A binder for this site must cover exposed aromatic and aliphatic side chains while also accommodating the charged and polar groups around them, which give up water only at a cost. The target is a SWIB/MDM2 domain-containing protein from Sphingomonadales, and the starting design is a helical minibinder of 87 residues.

Target sequence: MAKQVKVDKTNPDAVHQQIEVSPELAAVVGEGPMARGEVVSKIWDYIRKHKLQAEDDGREIEPDETLAKVVGDKRLSMFQMTAKVNAHIRSPGQEGGGKR

Starting binder sequence: SREERREVNEELDWYTERVKDMRDDIREFGRENGKEREARRAIRDFRELRKAFKRAKRVRSLELKKRRIKRVLDNLIEVLDNLFDVQ

Predicted structure:
């Protein structure tokens, strides 16, 4: 049986799993612990409310100083930003700890 | 309130547009990383997520509407996790 996507919810706990929130991430989403889905949702909300979408292309994000500590300071797509956030959640000290 | 409901509907439109914008990114990611099958699956799932956001927009109860938005966002994250192989 091929493993279907998590959308069918055969493993619903991944999104609800509580994770620790690094200090850098907490500046954007608040202190944890919190669910993985909640982290991404709050970062998307942060981007919308702080108007971080690039003026010339709404598909691109220009991180502010706070968000840059999590995803880097270079302009990136909303897709790429979400991918970096997910990677950060798996290894919370990696991006925010100055590694790589 | 009517104002709060209107603001939530604008948020839903924002999410719907972001899901639409990511479709091309997903397809390109699949091509660049040899994950065409996974990308096709994710695009199919994103089509269902867009429908779910649109259905949530029609919900009259503000509390239920917000709950459904959260559920759809959770599902969206699961789709992206699967595509990225972050388990």
């Amino acid at each position: 049986m091929a493993k279907q996507v998590k959308v069918d919810k055969t493993n619903p706990d991944a999104v609800h799993q509580q994770i620790e929130v690094s200090p850098e991430l907490a500046a954007v989403v608040g202190e944890g612990p919190m669910a993985r889905g909640e982290v991404v949702s709050k970062i998307w909300d942060y981007i919308r409310k702080h108007k971080l979408q690039a003026e010339d292309d709404g598909r691109e994000i220009e991180p502010d100083e706070t968000l840059a500590k999590v995803v880097g300071d270079k302009r990136l797509s909303m897709f790429q930003m979400t991918a970096k956030v997910n990677a950060h959640i798996r290894s919370p000290g990696q991006e925010g700890g100055g590694k790589r | 309130s009517r104002e709060e409901r209107r603001e939530v509907n604008e948020e839903l439109d924002w999410y719907t547009e972001r899901v639409k914008d990511m479709r091309d990114d997903i397809r390109e990611f699949g091509r660049e990383n040899g994950k065409e099958r996974e990308a096709r699956r994710a695009i199919r799932d994103f089509r269902e997520l867009r429908k779910a956001f649109k259905r949530a927009k029609r919900v009259r109860s503000l509390e239920l509407k917000k709950r459904r938005i959260k559920r759809v966002l959770d599902n969206l994250i699961e789709v992206l996790d699967n595509l990225f192989d972050v388990q």

All structures and binding outcomes here are computed, and none has been checked by experiment. Each variant is built on the baseline, the best design so far, and its substitutions are carried forward only if it improves on that baseline. Substitutions are always in the binder, which faces the target mainly with helices 1 and 3.

Binder R18, in helix 1, lies against target W44 and M78. Should I prioritize R18A when choosing which binders to make?

Prediction: No, deprioritize it; modelled binding falls. Alanine still touches target W44 but no longer reaches M78, and the binder shifts, bringing its L73 against target S41 and its I77 against target R36. The short side chain probably gives up a useful contact without supplying one of its own.

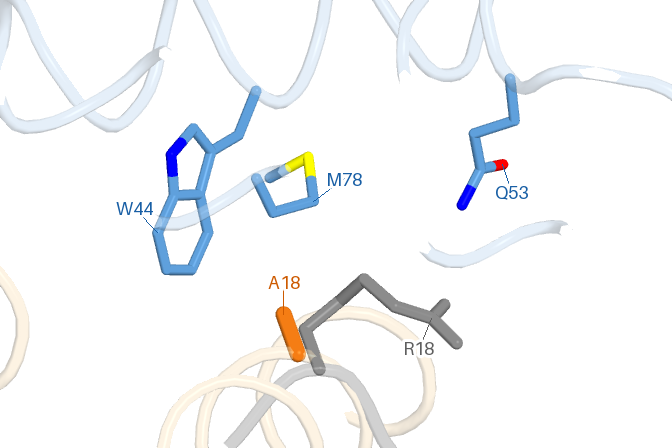
R18A near target W44, Q53 and M78, with the old side chain in gray, the new one in orange and target residues in blue. In every panel, a dashed line is a polar contact in that particular model; a bond that most other predictions lack is treated as absent in the text.

In helix 1, binder E11 touches target R48 near the like-charged target D45, and binder D25 meets target F79. In helix 3, binder E78 touches target V15. Is the E11A+D25W+E78K variant a stronger binder?

Prediction: No, it is expected to be far weaker. The binder cannot be placed reliably on the target, so there are no new contacts to interpret and no single substitution can be blamed.

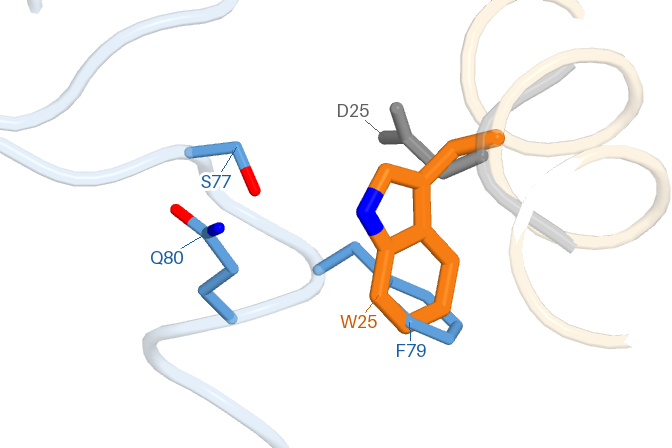
D25W, with the variant laid onto the baseline's pose, near target S77, F79 and Q80.

Binder D74, in helix 3, rests against target V15. How does the D74A variant stack up against the baseline on binding?

Prediction: Roughly level, so D74 stays. Alanine keeps the contact with target V15, and a shift in pose brings binder L73 to target S41. The carboxylate seems to contribute little here.

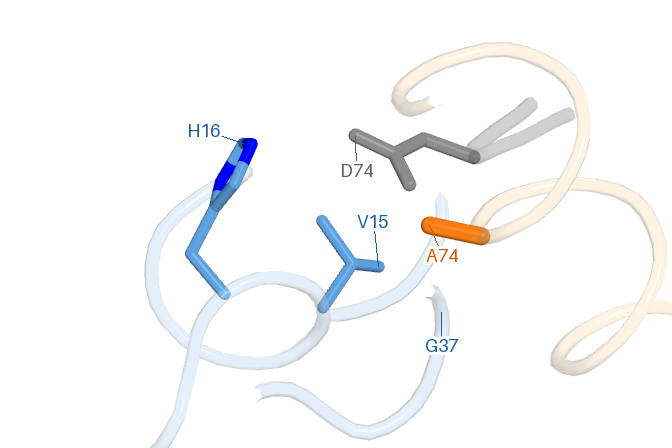
D74A with target V15, H16 and G37.

Binder I26, in helix 1, leans on target F79. Is binding to the target diminished in the I26M variant?

Prediction: No, computed binding is essentially unchanged. Methionine meets the same ring, and binder F84 picks up target N86. Either hydrophobic side chain appears adequate, and isoleucine is retained.

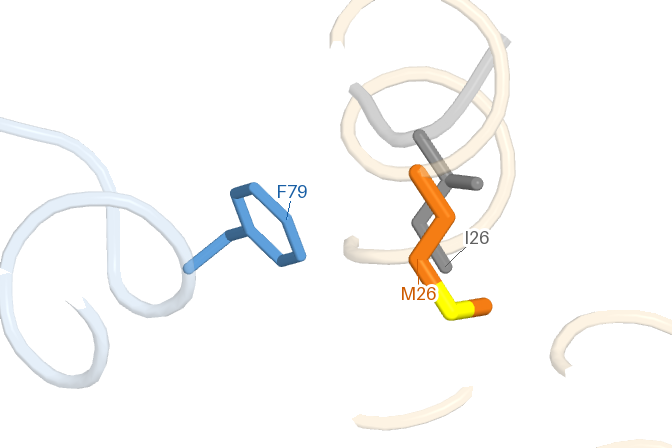
I26M beside target F79.

Binder M22, in helix 1, sits among target W44, M78 and F79. Binder R41, in helix 2, has no steady partner on the target, and binder I77, in helix 3, touches target V40. Should I prioritize M22L+R41Q+I77Y?

Prediction: No, deprioritize it; predicted binding falls sharply. Leucine keeps methionine's partners, and glutamine only grazes target M1. Tyrosine contacts target R36, V40 and I89 and hydrogen bonds to N86. The binder shifts, gaining some polar contacts while its W14 loses both packing and a hydrogen bond with target Q53. The bulky tyrosine may force a poorer fit, though its effect is not isolated.

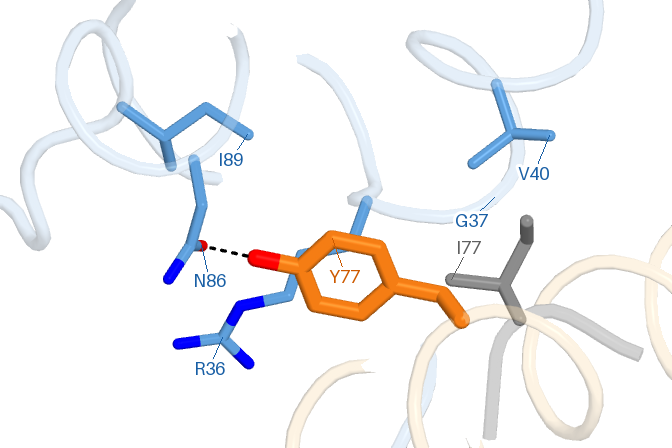
I77Y among target R36, G37, V40, N86 and I89.

The baseline still has M22 nestled against target W44, M78 and F79. Is the M22E variant a stronger binder?

Prediction: No, it is modelled as much weaker, and no dependable bound arrangement emerges. The likely cause is the cost of stripping water from a carboxylate and placing it among hydrophobic side chains with no countercharge.

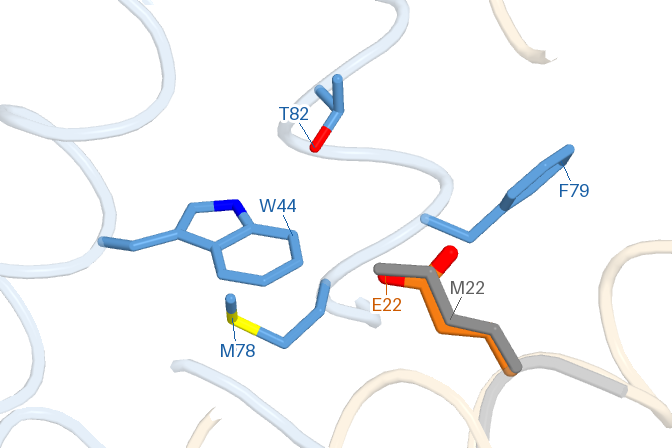
M22E with target W44, M78, F79 and T82.

Binder D21, in helix 1, forms a salt bridge with target R59. In helix 3, binder D81 pairs with target R36 and hydrogen bonds to N86, while binder F84 covers target F79 and A83. How does D21Y+D81L+F84L stack up against the baseline?

Prediction: Ahead of it in computed binding, and all three substitutions enter the baseline. Tyrosine lies along target G58 and R59, binder L81 contacts target V15, R36 and N86, and binder L84 fits against target F79, T82 and A83. The pose shifts so that binder I77 and L80 reach target W44, while binder W14 leaves it. Nonpolar packing, perhaps along the arginines' hydrocarbon stems, may be worth more than the lost salt bridges, but the credit belongs to the set.

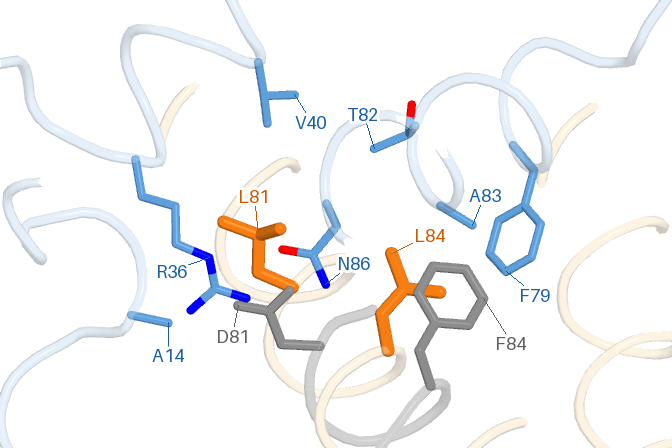
D81L and F84L with target A14, R36, V40, F79, T82, A83 and N86.

Binder E78, in helix 3, lies against target V15. Is binding diminished in the E78A variant?

Prediction: No, it is expected to stay about the same, and E78 remains. Alanine only brushes target V15, which suggests that close packing at this position adds little in this baseline.

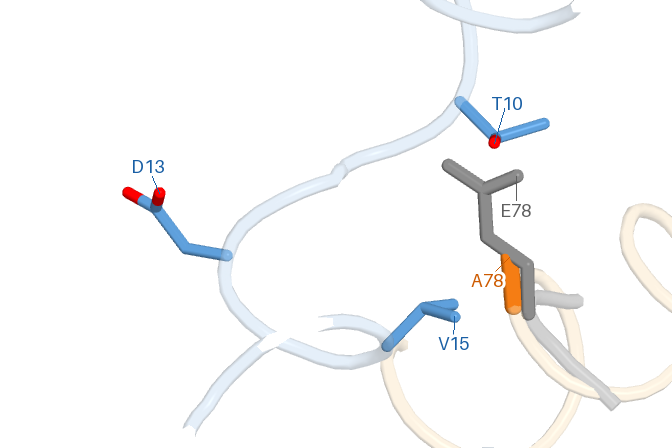
E78A near target T10, D13 and V15.

Binder W14, in helix 1, contacts target I47, R48, Q53 and M78, with a hydrogen bond to Q53. Binder I77 meets target V40, S41 and W44, while the binder's terminal Q87 makes no lasting contact. Should I prioritize W14L+I77N+Q87T?

Prediction: No, deprioritize it; modelled binding drops steeply. Binder L14 retains only target R48. Asparagine touches target G37 and V40 and hydrogen bonds to S41 and the G37 backbone, but loses W44. Threonine stays unengaged. The new hydrogen bonds apparently cannot repay the lost hydrophobic packing, although the effects at binder positions 14 and 77 cannot be separated.

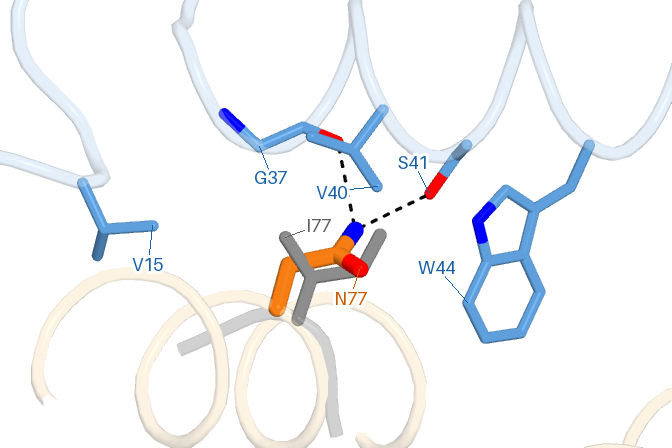
I77N with target V15, G37, V40, S41 and W44.

Binder Y21 rests on target G58 and R59, binder L81 on target V15, R36 and N86, and binder L84 on target F79, T82 and A83. Is the Y21D+L81E+L84F variant a stronger binder?

Prediction: No, it is predicted to be weaker. Aspartate touches only target R59, and glutamate merely skims target A14, V15, R36 and N86. Phenylalanine keeps leucine's partners and adds target N86. Elsewhere, binder I77 loses target W44, and binder D85 loses its salt bridge to target R36. This near reversal supports the value of the earlier trio without showing which member matters most.

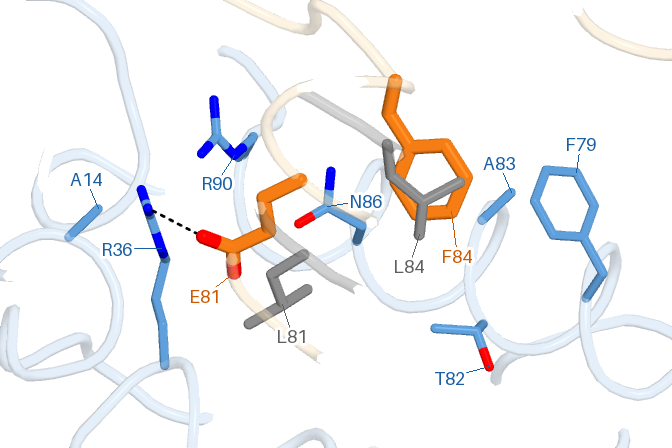
L84F and L81E with target A14, R36, F79, T82, A83, N86 and R90.

Binder N82, in helix 3, makes only glancing contact with target A14. How does the N82D variant stack up against the baseline?

Prediction: Roughly level in modelled binding, so it is not adopted. Aspartate is just as loosely engaged with target A14, and its charge probably remains in water.

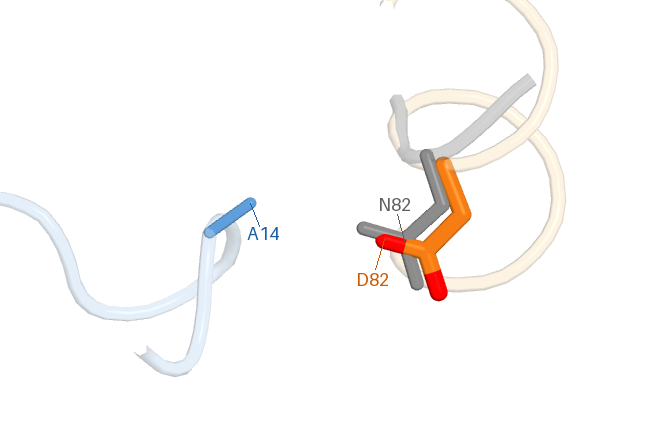
N82D beside target A14.

Binder M22 contacts target W44, M78 and F79, binder E78 contacts target V15, and binder L84 contacts target F79, T82 and A83. Is binding diminished in the M22L+E78A+L84E variant?

Prediction: Yes, computed binding is diminished. Binder L22 reaches only target W44, while alanine keeps target V15. Glutamate stays against target F79 and T82, hydrogen bonding to the latter, but loses A83. Salt bridges to target R48 and R90 also disappear. Since E78A alone is neutral, the likelier causes are reduced packing at binder position 22, the charge at 84, or both.

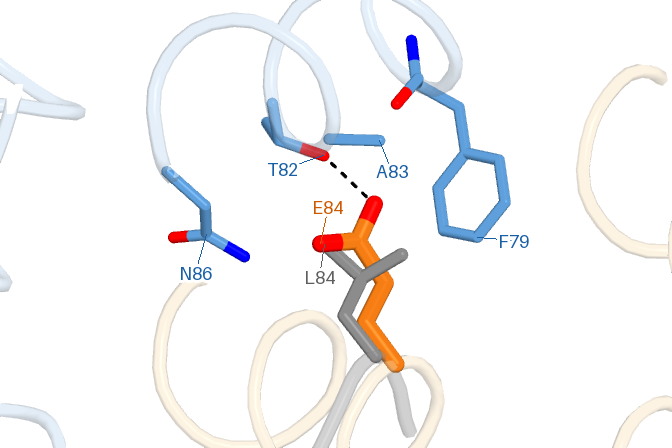
L84E with target F79, T82, A83 and N86.

In the current baseline, binder R18 touches target M78 and hydrogen bonds to the backbone of target G58. Should I prioritize R18N when choosing which binders to make?

Prediction: Yes, prioritize it; predicted binding rises, and R18N joins the baseline. Asparagine hydrogen bonds to target Q53, and binder W14 regains target W44, although the salt bridge from binder E11 to target R48 is lost. Both alanine and asparagine shorten this side chain and give up target M78, so their different outcomes plausibly reflect the amide's new hydrogen bond, with the caveat that their baselines differ.

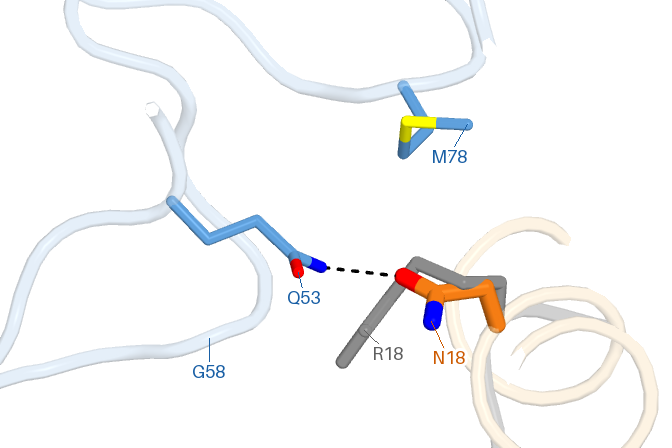
R18N with target Q53, G58 and M78.

Binder N75, in helix 3, has no consistent contact with the target. Is the N75D variant a stronger binder?

Prediction: No, it is expected to bind about as well, and N75 stays. Aspartate just grazes target V5, so the position probably lies too far toward the edge of the interface for this change to matter.

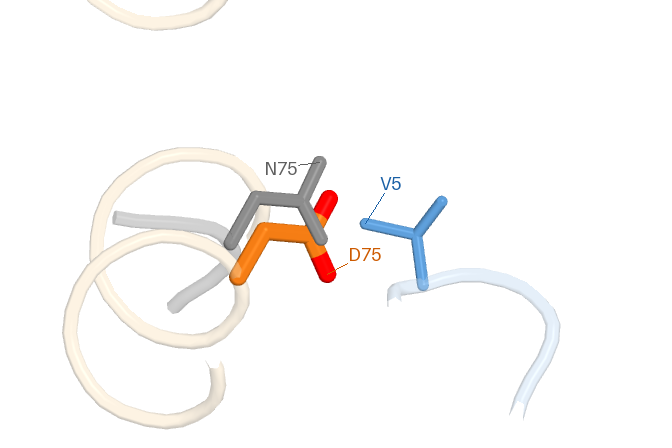
N75D near target V5.

Binder L73, in helix 3, sits against target W44. How does the L73D variant stack up against the baseline?

Prediction: Behind it in computed binding. Aspartate leaves target W44 and hydrogen bonds to S41, while binder D74 and I77 lose touch with target V15. A hydrogen bond to serine seems a poor exchange for nonpolar cover on the tryptophan ring.

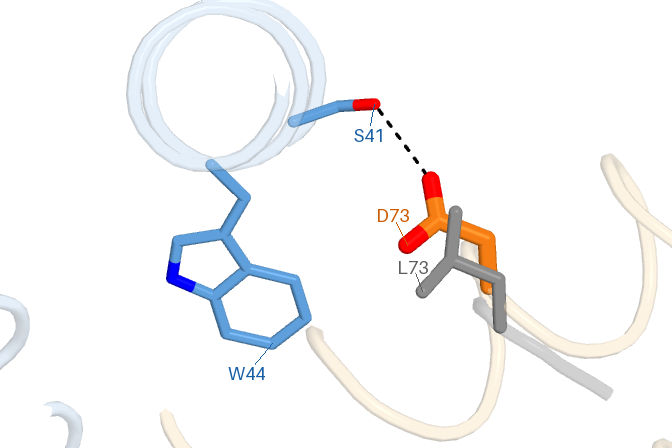
L73D with target S41 and W44.

Binder F29, in helix 1, and L83, in helix 3, both touch target F79, while binder L73 touches target W44. Is binding diminished in the F29I+L73Y+L83F variant?

Prediction: Yes, modelled binding is greatly diminished. Binder I29 and F83 still meet target F79. Tyrosine contacts target S41 and W44 and hydrogen bonds to the backbone of G37 and S41, the very residues that binder I77 now loses. It may be crowding its neighbor out, but the contacts do not clearly explain so large a drop, and any of the substitutions could contribute.

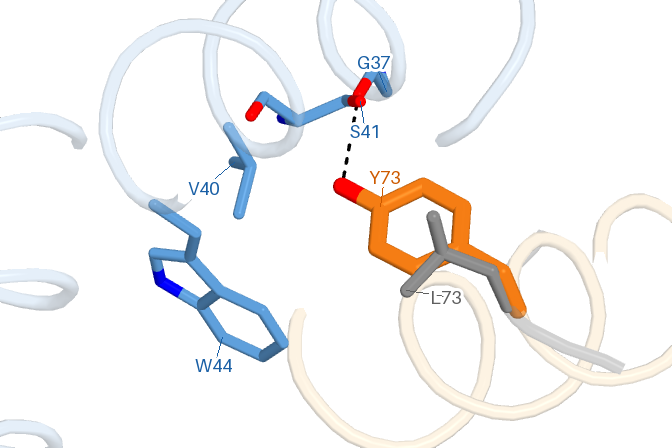
L73Y among target G37, V40, S41 and W44.

Binder L76, in helix 3, also rests on target W44. Should I prioritize L76F?

Prediction: No, deprioritize it; expected binding falls. Phenylalanine still touches target W44 and finds no new partner, while binder M22 loses target F79. The larger, rigid ring probably disturbs the packing nearby.

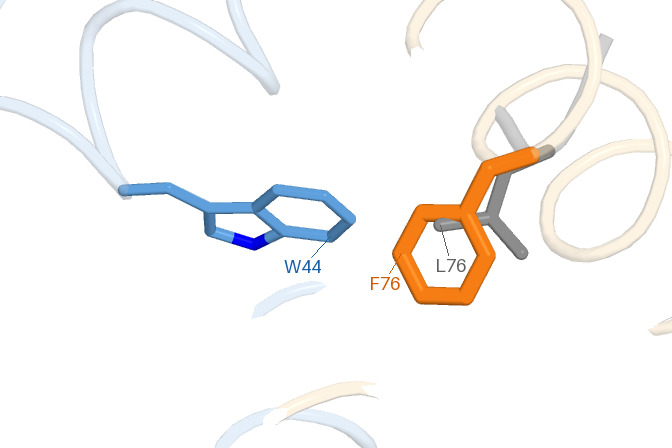
L76F beside target W44.

Binder W14 now contacts target W44, R48, Q53 and M78 and hydrogen bonds to Q53. Further along helix 1, binder Y21 lies on target G58 and R59, and binder F29 on target F79. Is the W14Y+Y21W+F29M variant a stronger binder?

Prediction: No, it is computed to be weaker. Binder Y14 keeps target R48 and the hydrogen bond to Q53 but misses W44 and M78. Binder W21 and M29 keep their predecessors' partners, while binder L83 loses target F79. The smaller ring at position 14 is a reasonable suspect, though it is not tested alone.

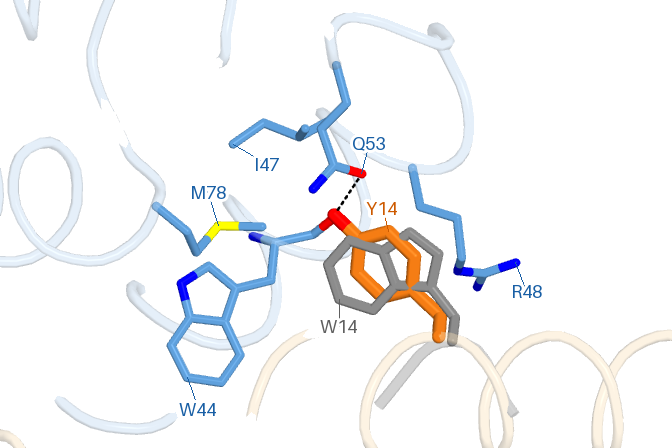
W14Y with target W44, I47, R48, Q53 and M78.

The best design overall is the starting binder with R18N+D21Y+D81L+F84L. It is predicted to bind far better than the start, and its interface is modelled with confidence.

Final binder sequence: SREERREVNEELDWYTENVKYMRDDIREFGRENGKEREARRAIRDFRELRKAFKRAKRVRSLELKKRRIKRVLDNLIEVLLNLLDVQ

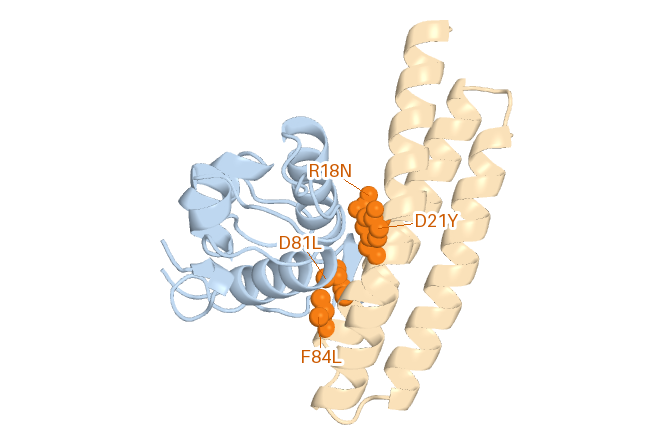
The whole final complex, with the target in pale blue, the binder in pale orange and the side chains changed by R18N+D21Y+D81L+F84L as orange spheres.

The predictions favor a closely fitted hydrophobic surface over target W44, M78 and F79. Binder M22 spans that patch, L73, L76, I77 and L80 gather around the target's tryptophan, and binder I26, F29, L83 and L84 surround its phenylalanine. Binder position 14 appears best served by tryptophan, which combines broad packing with a hydrogen bond to target Q53, and position 18 by asparagine, which bonds to the same glutamine. Tyrosine at binder position 21 and leucines at 81 and 84 are favored as a group. Binder positions 26, 74, 75, 78 and 82 tolerate the single substitutions tried, without benefit.

The predictions disfavor acidic side chains at binder positions 22 and 73, alanine at 18 and phenylalanine at 76. Combined variants also suggest caution with tyrosine at 73 or 77, asparagine at 77, leucine at 22, glutamate at 81 or 84, and smaller side chains at 14. Added hydrogen bonds appear to help at this site only when the hydrophobic packing around them survives.